# Shaping a nanobody against an anti-sigma factor antagonist

The target is an anti-sigma factor antagonist from Gemmobacter: MHFATHILNGITFVTPDAARLDASTAPALREMLVGCLDAGAQSVVLDLTGVTFLDSSALGALIAAAKRAGRNGPFAVCGVQPAVARLFALTHMDRVFTVHPSKAEALARSTA

The starting nanobody is: EVQLVESGGGLVQAGGSLRLSCVASGITISGNFLAWYRQPPGNERDWVATILGDFTDYADSVKGRFTVSRDNAKNTLYLQMNSLEPEDTATYYCWDVDYDIWGQGTLVTVSS

Computed backbone of the complex, before any changes:
Amino acid sequence: MHFATHILNGITFVTPDAARLDASTAPALREMLVGCLDAGAQSVVLDLTGVTFLDSSALGALIAAAKRAGRNGPFAVCGVQPAVARLFALTHMDRVFTVHPSKAEALARSTA
Amino acid sequence: EVQLVESGGGLVQAGGSLRLSCVASGITISGNFLAWYRQPPGNERDWVATILGDFTDYADSVKGRFTVSRDNAKNTLYLQMNSLEPEDTATYYCWDVDYDIWGQGTLVTVSS
């Protein structure tokens, strides 16, 4: 499992290179996200544009990152595909972390 | 066959307590993303609580009064409901998000 990272307008975007985030990838995902926050990143956004499947193990990694960032902290996701969006809606993940429709929305909200 | 079966509902006076159980068969719920929903008479299902590992979250209307938990040895999800109010009257459903299956529901009626 590999992650592309780049900083744009003070936001660290993390992009997984896989379509599935599950138990086999969750430890690496958690380490990447929490590591960015521990290193002092001002804003971390996980780009889920290419992700079509996310299970409870991967969701646990996102929750861990959100806990590390704190409520309304510098962790968000963007580019959520329909299946993942349904999971987030039914589990009310918007109470845990910010969800942006796209990378462009995440950039716009950060500069405001 | 795969089933979730809720129990523990009934008639209770305002201020009282009930504990709901959701017993799973045909699947193991350990580590799964689990939720409680409720459907008040004549209304849509509303989210009540979520549990994943040690993470729990609650709707604002029940926070502080309801506690979600699980017993992995018994393959059972629980909802402890304290300080019940007439507005808590509903059919309560458990949901296993990972398998996308629902129980049949258990009716809770809270009288004033």

The site is mostly helical. The target presents a hydrophobic patch of Leu59, Ile63, Leu87, Leu90, Met93 and Val96, alongside the polar Asp55, Ser56, Thr91, His92 and Arg95. The nanobody meets it with its three CDR loops and part of its framework. Numbering is sequential along each chain and follows no antibody scheme.

All structures and binding effects here are computed, not measured. Each design is compared with the parent sequence, the best one so far.

## CDR3 and CDR2 around target Ser56 and Thr91

Problem: Would the nanobody mutation Asp98Ser help or hurt the interaction?

Solution: Hurt, by prediction. In CDR3, Asp98 hydrogen-bonds to target Ser56. The shorter serine may reach that partner less easily, but the variant has no reliable pose to confirm this.

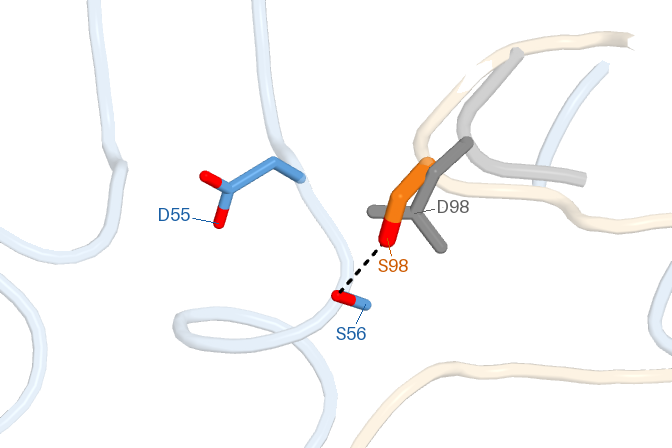
Asp98Ser near target Asp55 and Ser56, with the old side chain gray, the new one orange and target residues blue. Here and below, any dashes link polar atoms that lie close in one sampled model; some don't hold up in repeat predictions, and the text doesn't count them.

Problem: Is the Thr50Lys variant a stronger binder?

Solution: No, it is predicted to be weaker. Thr50 in CDR2 only grazes target Thr91, and the lysine design cannot be placed with confidence. A long, charged side chain may be hard to accommodate there.

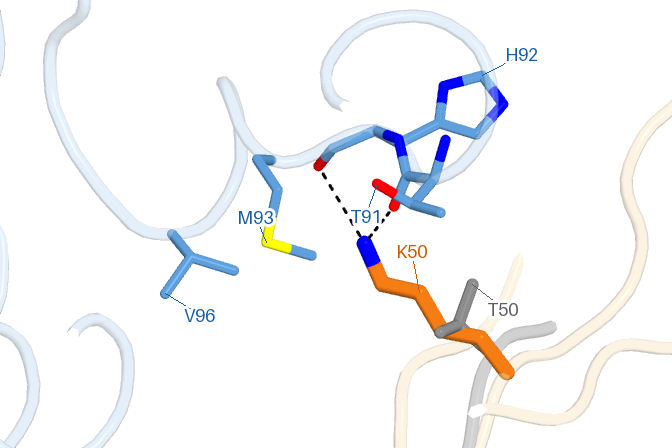
Thr50Lys near target Thr91, His92, Met93 and Val96.

Problem: What does Leu52Val+Val97His do to the strength of the complex?

Solution: Weakens it, in the model. Leu52 in CDR2 rests against target Ser56 and Leu59, and Val97 in CDR3 against target Thr91. One side chain shrinks while the other grows more polar. The resulting pose is uncertain, and either could be responsible.

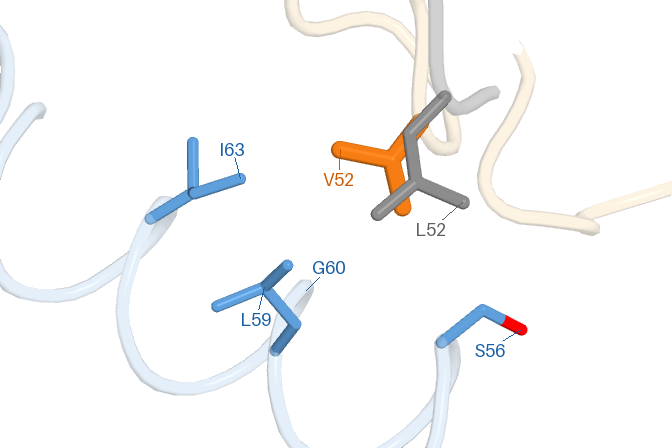
Leu52Val near target Ser56, Leu59, Gly60 and Ile63.

Problem: Should we expect Asp98Asn to keep, gain or lose binding?

Solution: It is expected to gain a great deal. Asn98 retains the hydrogen bond to target Ser56 and adds one to that residue's backbone. Elsewhere, nanobody Phe33 gains a backbone hydrogen bond to the same serine, and nanobody Trp95 meets target Thr91. The neutral amide may settle more easily beside the target's acidic Asp55. This design becomes the parent sequence.

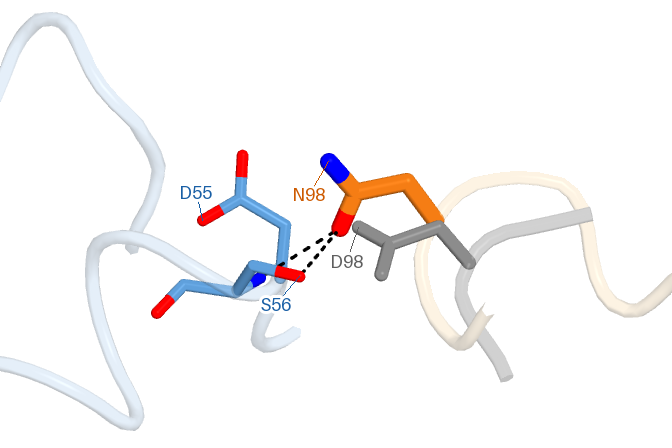
Asp98Asn beside target Asp55 and Ser56.

## The CDR loops over the hydrophobic patch

Problem: Would Asn32His help or hurt the interaction?

Solution: Hurt, and the predicted loss is large. Asn32 in CDR1 just brushes target Ser56, and histidine leaves the binding mode unresolved. So light a contact does not explain the size of the loss.

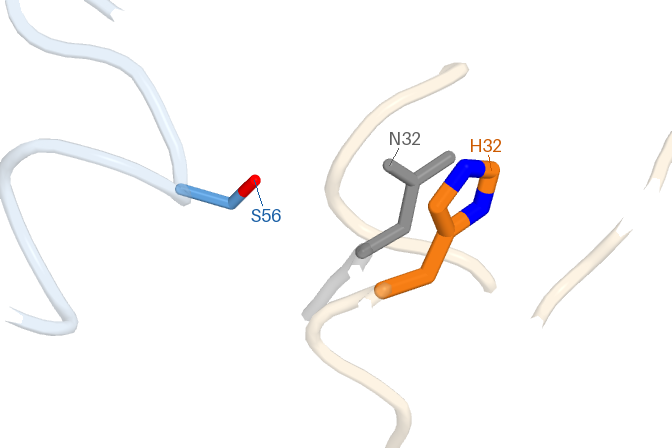
Asn32His near target Ser56.

Problem: Is the Val97Met variant a stronger binder?

Solution: Yes, it is modelled as stronger. In the current parent sequence, Val97 only skims target Ser56, Leu59, Leu87 and Thr91. Methionine nestles against target Leu54, Asp55, Ser56, Leu59 and Leu87, and nanobody Trp95 now reaches Leu87 too. The longer, flexible side chain probably fills space that valine leaves open. Met97 is carried forward.

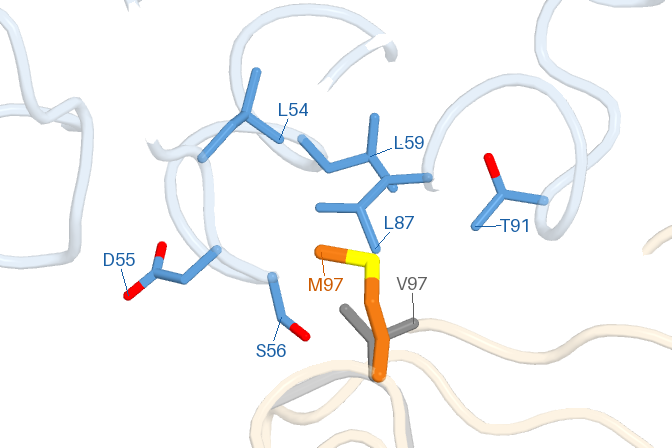
Val97Met among target Leu54, Asp55, Ser56, Leu59, Leu87 and Thr91.

Problem: What does Trp95Asn do to the strength of the complex?

Solution: Weakens it sharply, by prediction. This CDR3 tryptophan lies across target Leu87, Leu90 and Thr91, whereas the asparagine design finds no dependable pose. A small polar group presumably cannot replace the broad ring over two leucines.

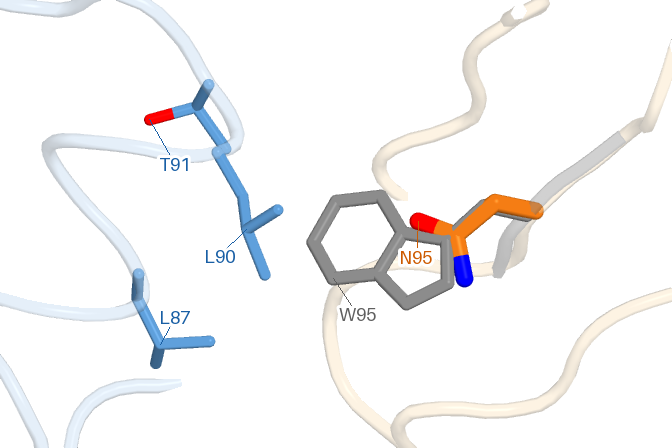
Trp95Asn laid onto the earlier design's pose, with target Leu87, Leu90 and Thr91.

Problem: Is Phe55Glu expected to keep, gain or lose binding?

Solution: It is expected to lose a lot. Phe55 in CDR2 sits against target Ile63 and Val96, while glutamate instead forms a salt bridge with target Lys67. The charge pair appears to be poor compensation for the hydrophobic contact.

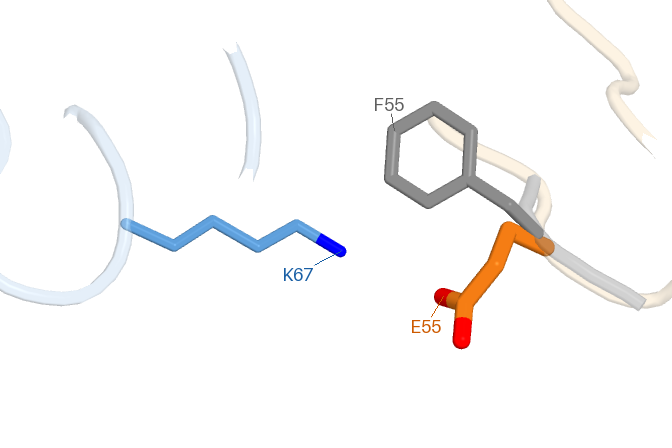
Phe55Glu near target Lys67, with the old binder laid onto the new pose.

Problem: Would Phe33Asn help or hurt the interaction?

Solution: Hurt badly, in the model. Phe33 in CDR1 covers target Leu59, Thr91 and Met93, besides making its backbone hydrogen bond to target Ser56. With asparagine no trustworthy pose emerges, plausibly because the ring helps seat the nanobody on this patch.

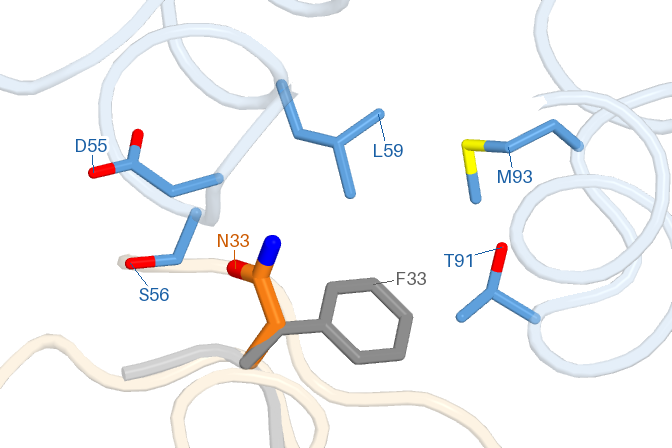
Phe33Asn near target Asp55, Ser56, Leu59, Thr91 and Met93.

Problem: Is the Trp95Asp+Asn98Arg variant a stronger binder?

Solution: No, it is predicted to be much weaker. An acid replaces the ring over target Leu87, Leu90 and Thr91, and a long cation replaces the amide bonded to target Ser56. The new contacts are uncertain. The earlier Trp95Asn result makes loss of the ring a suspect, but arginine may contribute.

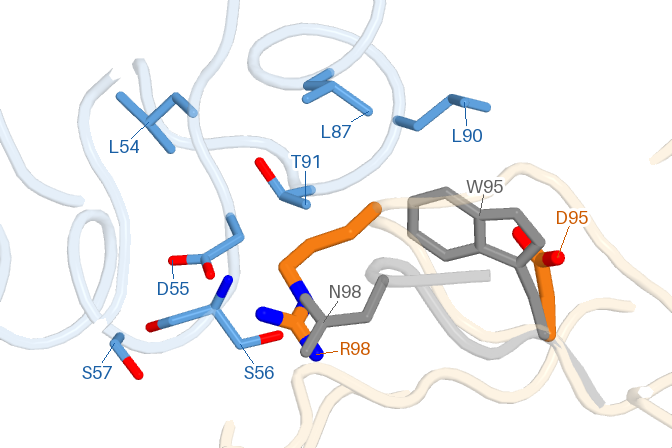
Trp95Asp+Asn98Arg laid onto the earlier design's pose, near target Asp55, Ser56, Leu87, Leu90 and Thr91.

## The rim at nanobody positions 52 and 100

Problem: What does Leu52Ser+Asp100Glu do to the strength of the complex?

Solution: Weakens it, by prediction. Leu52 now lightly touches target Ser56, Leu59, Gly60 and Ile63, and serine grazes only Ile63. In CDR3, Asp100 has a salt bridge with target Arg86, while glutamate finds no steady partner. Nanobody Tyr37 and Asn98 gain packing against target Leu90 and Ser56 respectively, but nanobody Trp95 loses target Leu87. The two mutations' effects cannot be separated.

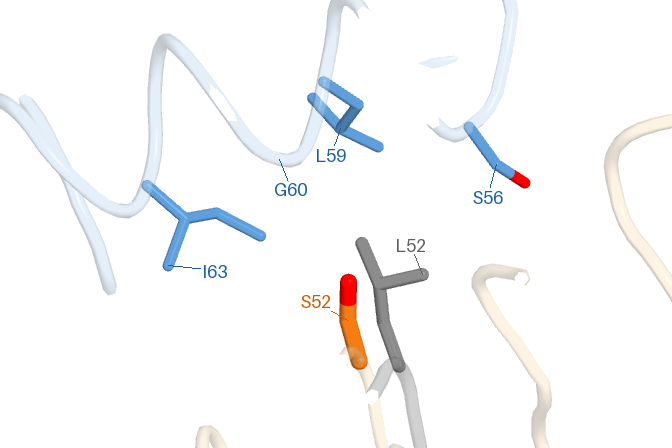
Leu52Ser near target Ser56, Leu59, Gly60 and Ile63.

Problem: Should we expect Leu52Met to keep, gain or lose binding?

Solution: It is expected to lose binding. Methionine presses on target Ser56 and Gly60, which leucine only skims, yet nanobody Trp95 again loses target Leu87. Closer contact here may disturb the fit elsewhere.

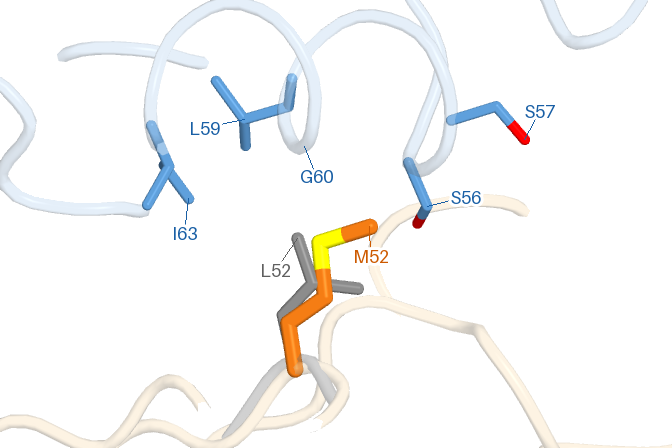
Leu52Met near target Ser56, Ser57, Leu59, Gly60 and Ile63.

Problem: Would Asn98Asp+Asp100Asn help or hurt the interaction?

Solution: Help, in the model. The restored Asp98 keeps both hydrogen bonds to target Ser56 and fits against target Asp55 and Ser56, despite bringing two negative charges together. Asn100 gives up the salt bridge with target Arg86. Nanobody Tyr37 gains packing against target Leu90, while nanobody Trp95 loses target Leu87.

These contacts do not readily explain the gain, especially as asparagine was favored at position 98 earlier. That preference may depend on the neighboring CDR3 residues. Both mutations enter the parent sequence.

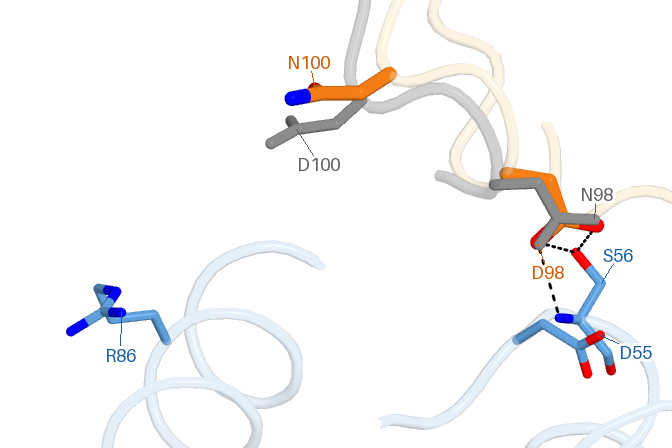
Asn98Asp+Asp100Asn with target Asp55, Ser56 and Arg86.

## CDR1 and CDR3 beside target Ser56

Problem: Is the Phe33Gln variant a stronger binder?

Solution: No, it is computed to be far weaker. Glutamine preserves the backbone hydrogen bond to target Ser56 and the contact with Thr91, but loses target Leu59 and Met93. Nanobody Tyr37 also loses its packing against target Leu90, and nanobody Asp98 no longer crowds the charge of target Asp55. As with asparagine, the missing hydrophobic ring is the likely cause.

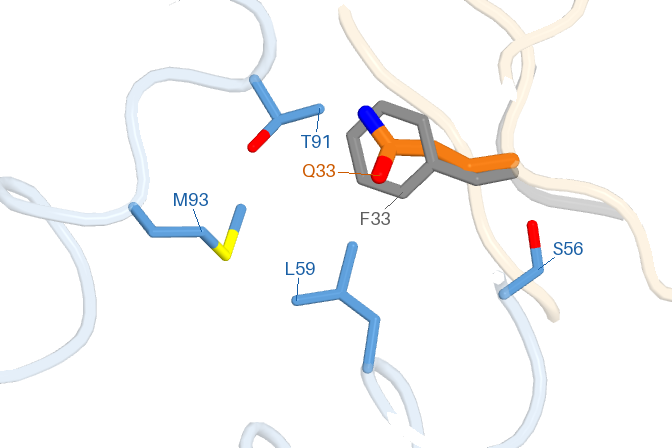
Phe33Gln near target Ser56, Leu59, Thr91 and Met93.

Problem: What does Gly31Asn+Asp98Ser do to the strength of the complex?

Solution: Weakens it greatly, by prediction. Position 31 in CDR1 merely brushes target Ser56 before and after. Ser98 keeps one hydrogen bond to that serine, but loses the bond to its backbone and the packing against target Asp55 and Ser56. This echoes the earlier Asp98Ser loss, although Gly31Asn may share the blame.

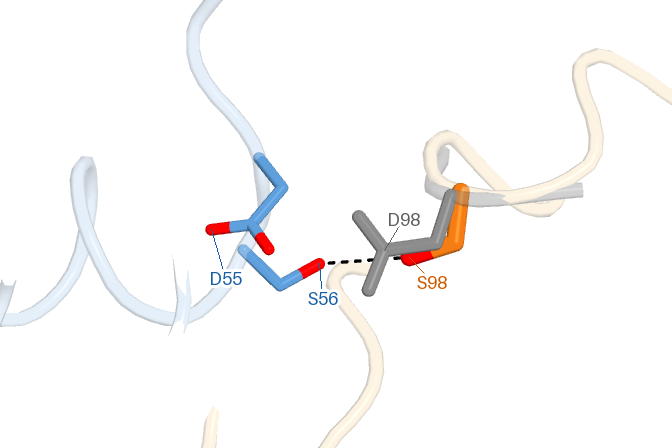
Asp98Ser beside target Asp55 and Ser56.

Problem: Is Gly31Arg expected to keep, gain or lose binding?

Solution: It is expected to bind about as well. Arginine, like glycine, makes only glancing contact with target Ser56, so its bulk probably stays outside the interface. The parent sequence retains glycine.

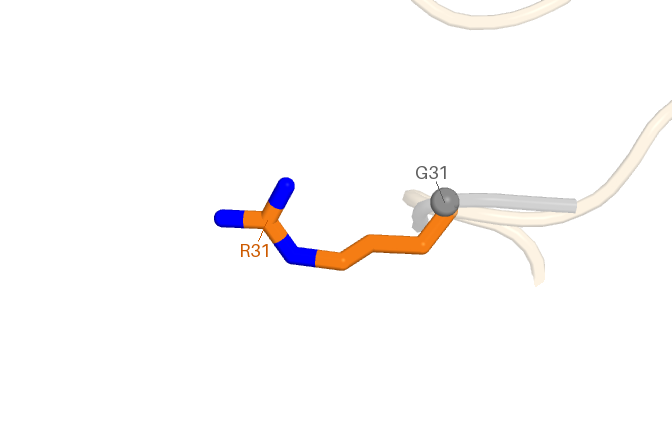
Gly31Arg, with no target residue close enough to be drawn.

Problem: Would Gly31Tyr+Asp98Gln help or hurt the interaction?

Solution: Hurt severely, in the model. Tyr31, like glycine, hardly touches target Ser56. Gln98 keeps both hydrogen bonds to that serine but loses the close fit against target Asp55 and Ser56, while nanobody Met97 gains contact with target Thr91. Glutamine may be too long here, though neither mutation is tested alone.

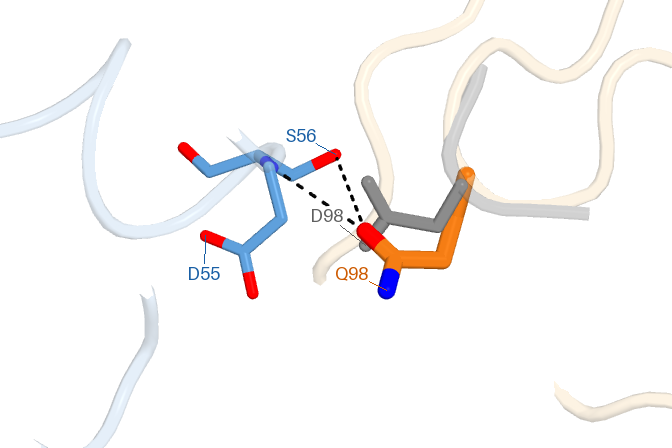
Asp98Gln beside target Asp55 and Ser56.

## The whole interface

The best design differs from the start by Val97Met+Asp100Asn, with position 98 back at aspartate. Its interface is modelled with confidence, and its predicted binding is far better than the starting nanobody's.

Its sequence is: EVQLVESGGGLVQAGGSLRLSCVASGITISGNFLAWYRQPPGNERDWVATILGDFTDYADSVKGRFTVSRDNAKNTLYLQMNSLEPEDTATYYCWDMDYNIWGQGTLVTVSS

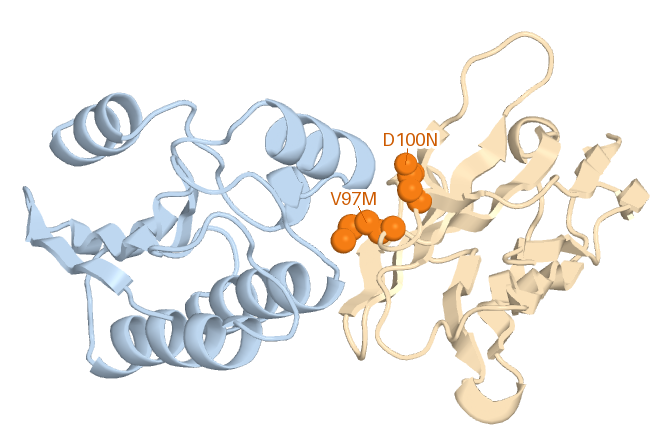
The final complex, with the target pale blue, the nanobody pale orange and the Val97Met and Asp100Asn side chains as orange spheres.

The predictions favor a nanobody that covers the hydrophobic patch with large nonpolar side chains: Phe33 on target Leu59 and Met93, Phe55 on target Ile63 and Val96, Trp95 on target Leu90 and Thr91, and Met97 reaching target Leu59 and Leu87. Every polar replacement tried for those three rings carries a large predicted cost.

Beside target Ser56, they favor a compact aspartate or asparagine at nanobody position 98 that makes both hydrogen bonds. The salt bridge from nanobody position 100 appears dispensable in the final setting. Nanobody Tyr37 holds target Leu90, and nanobody Trp47, Asp57, Tyr58 and Asp60 surround target Arg95 with packing, a hydrogen bond and salt bridges, though no design tests these positions.

Elsewhere on the nanobody, the predictions favor keeping Leu52 and avoiding histidine at 32 and lysine at 50. Position 31 tolerates arginine, but light contact alone is no sign that a position is free to change.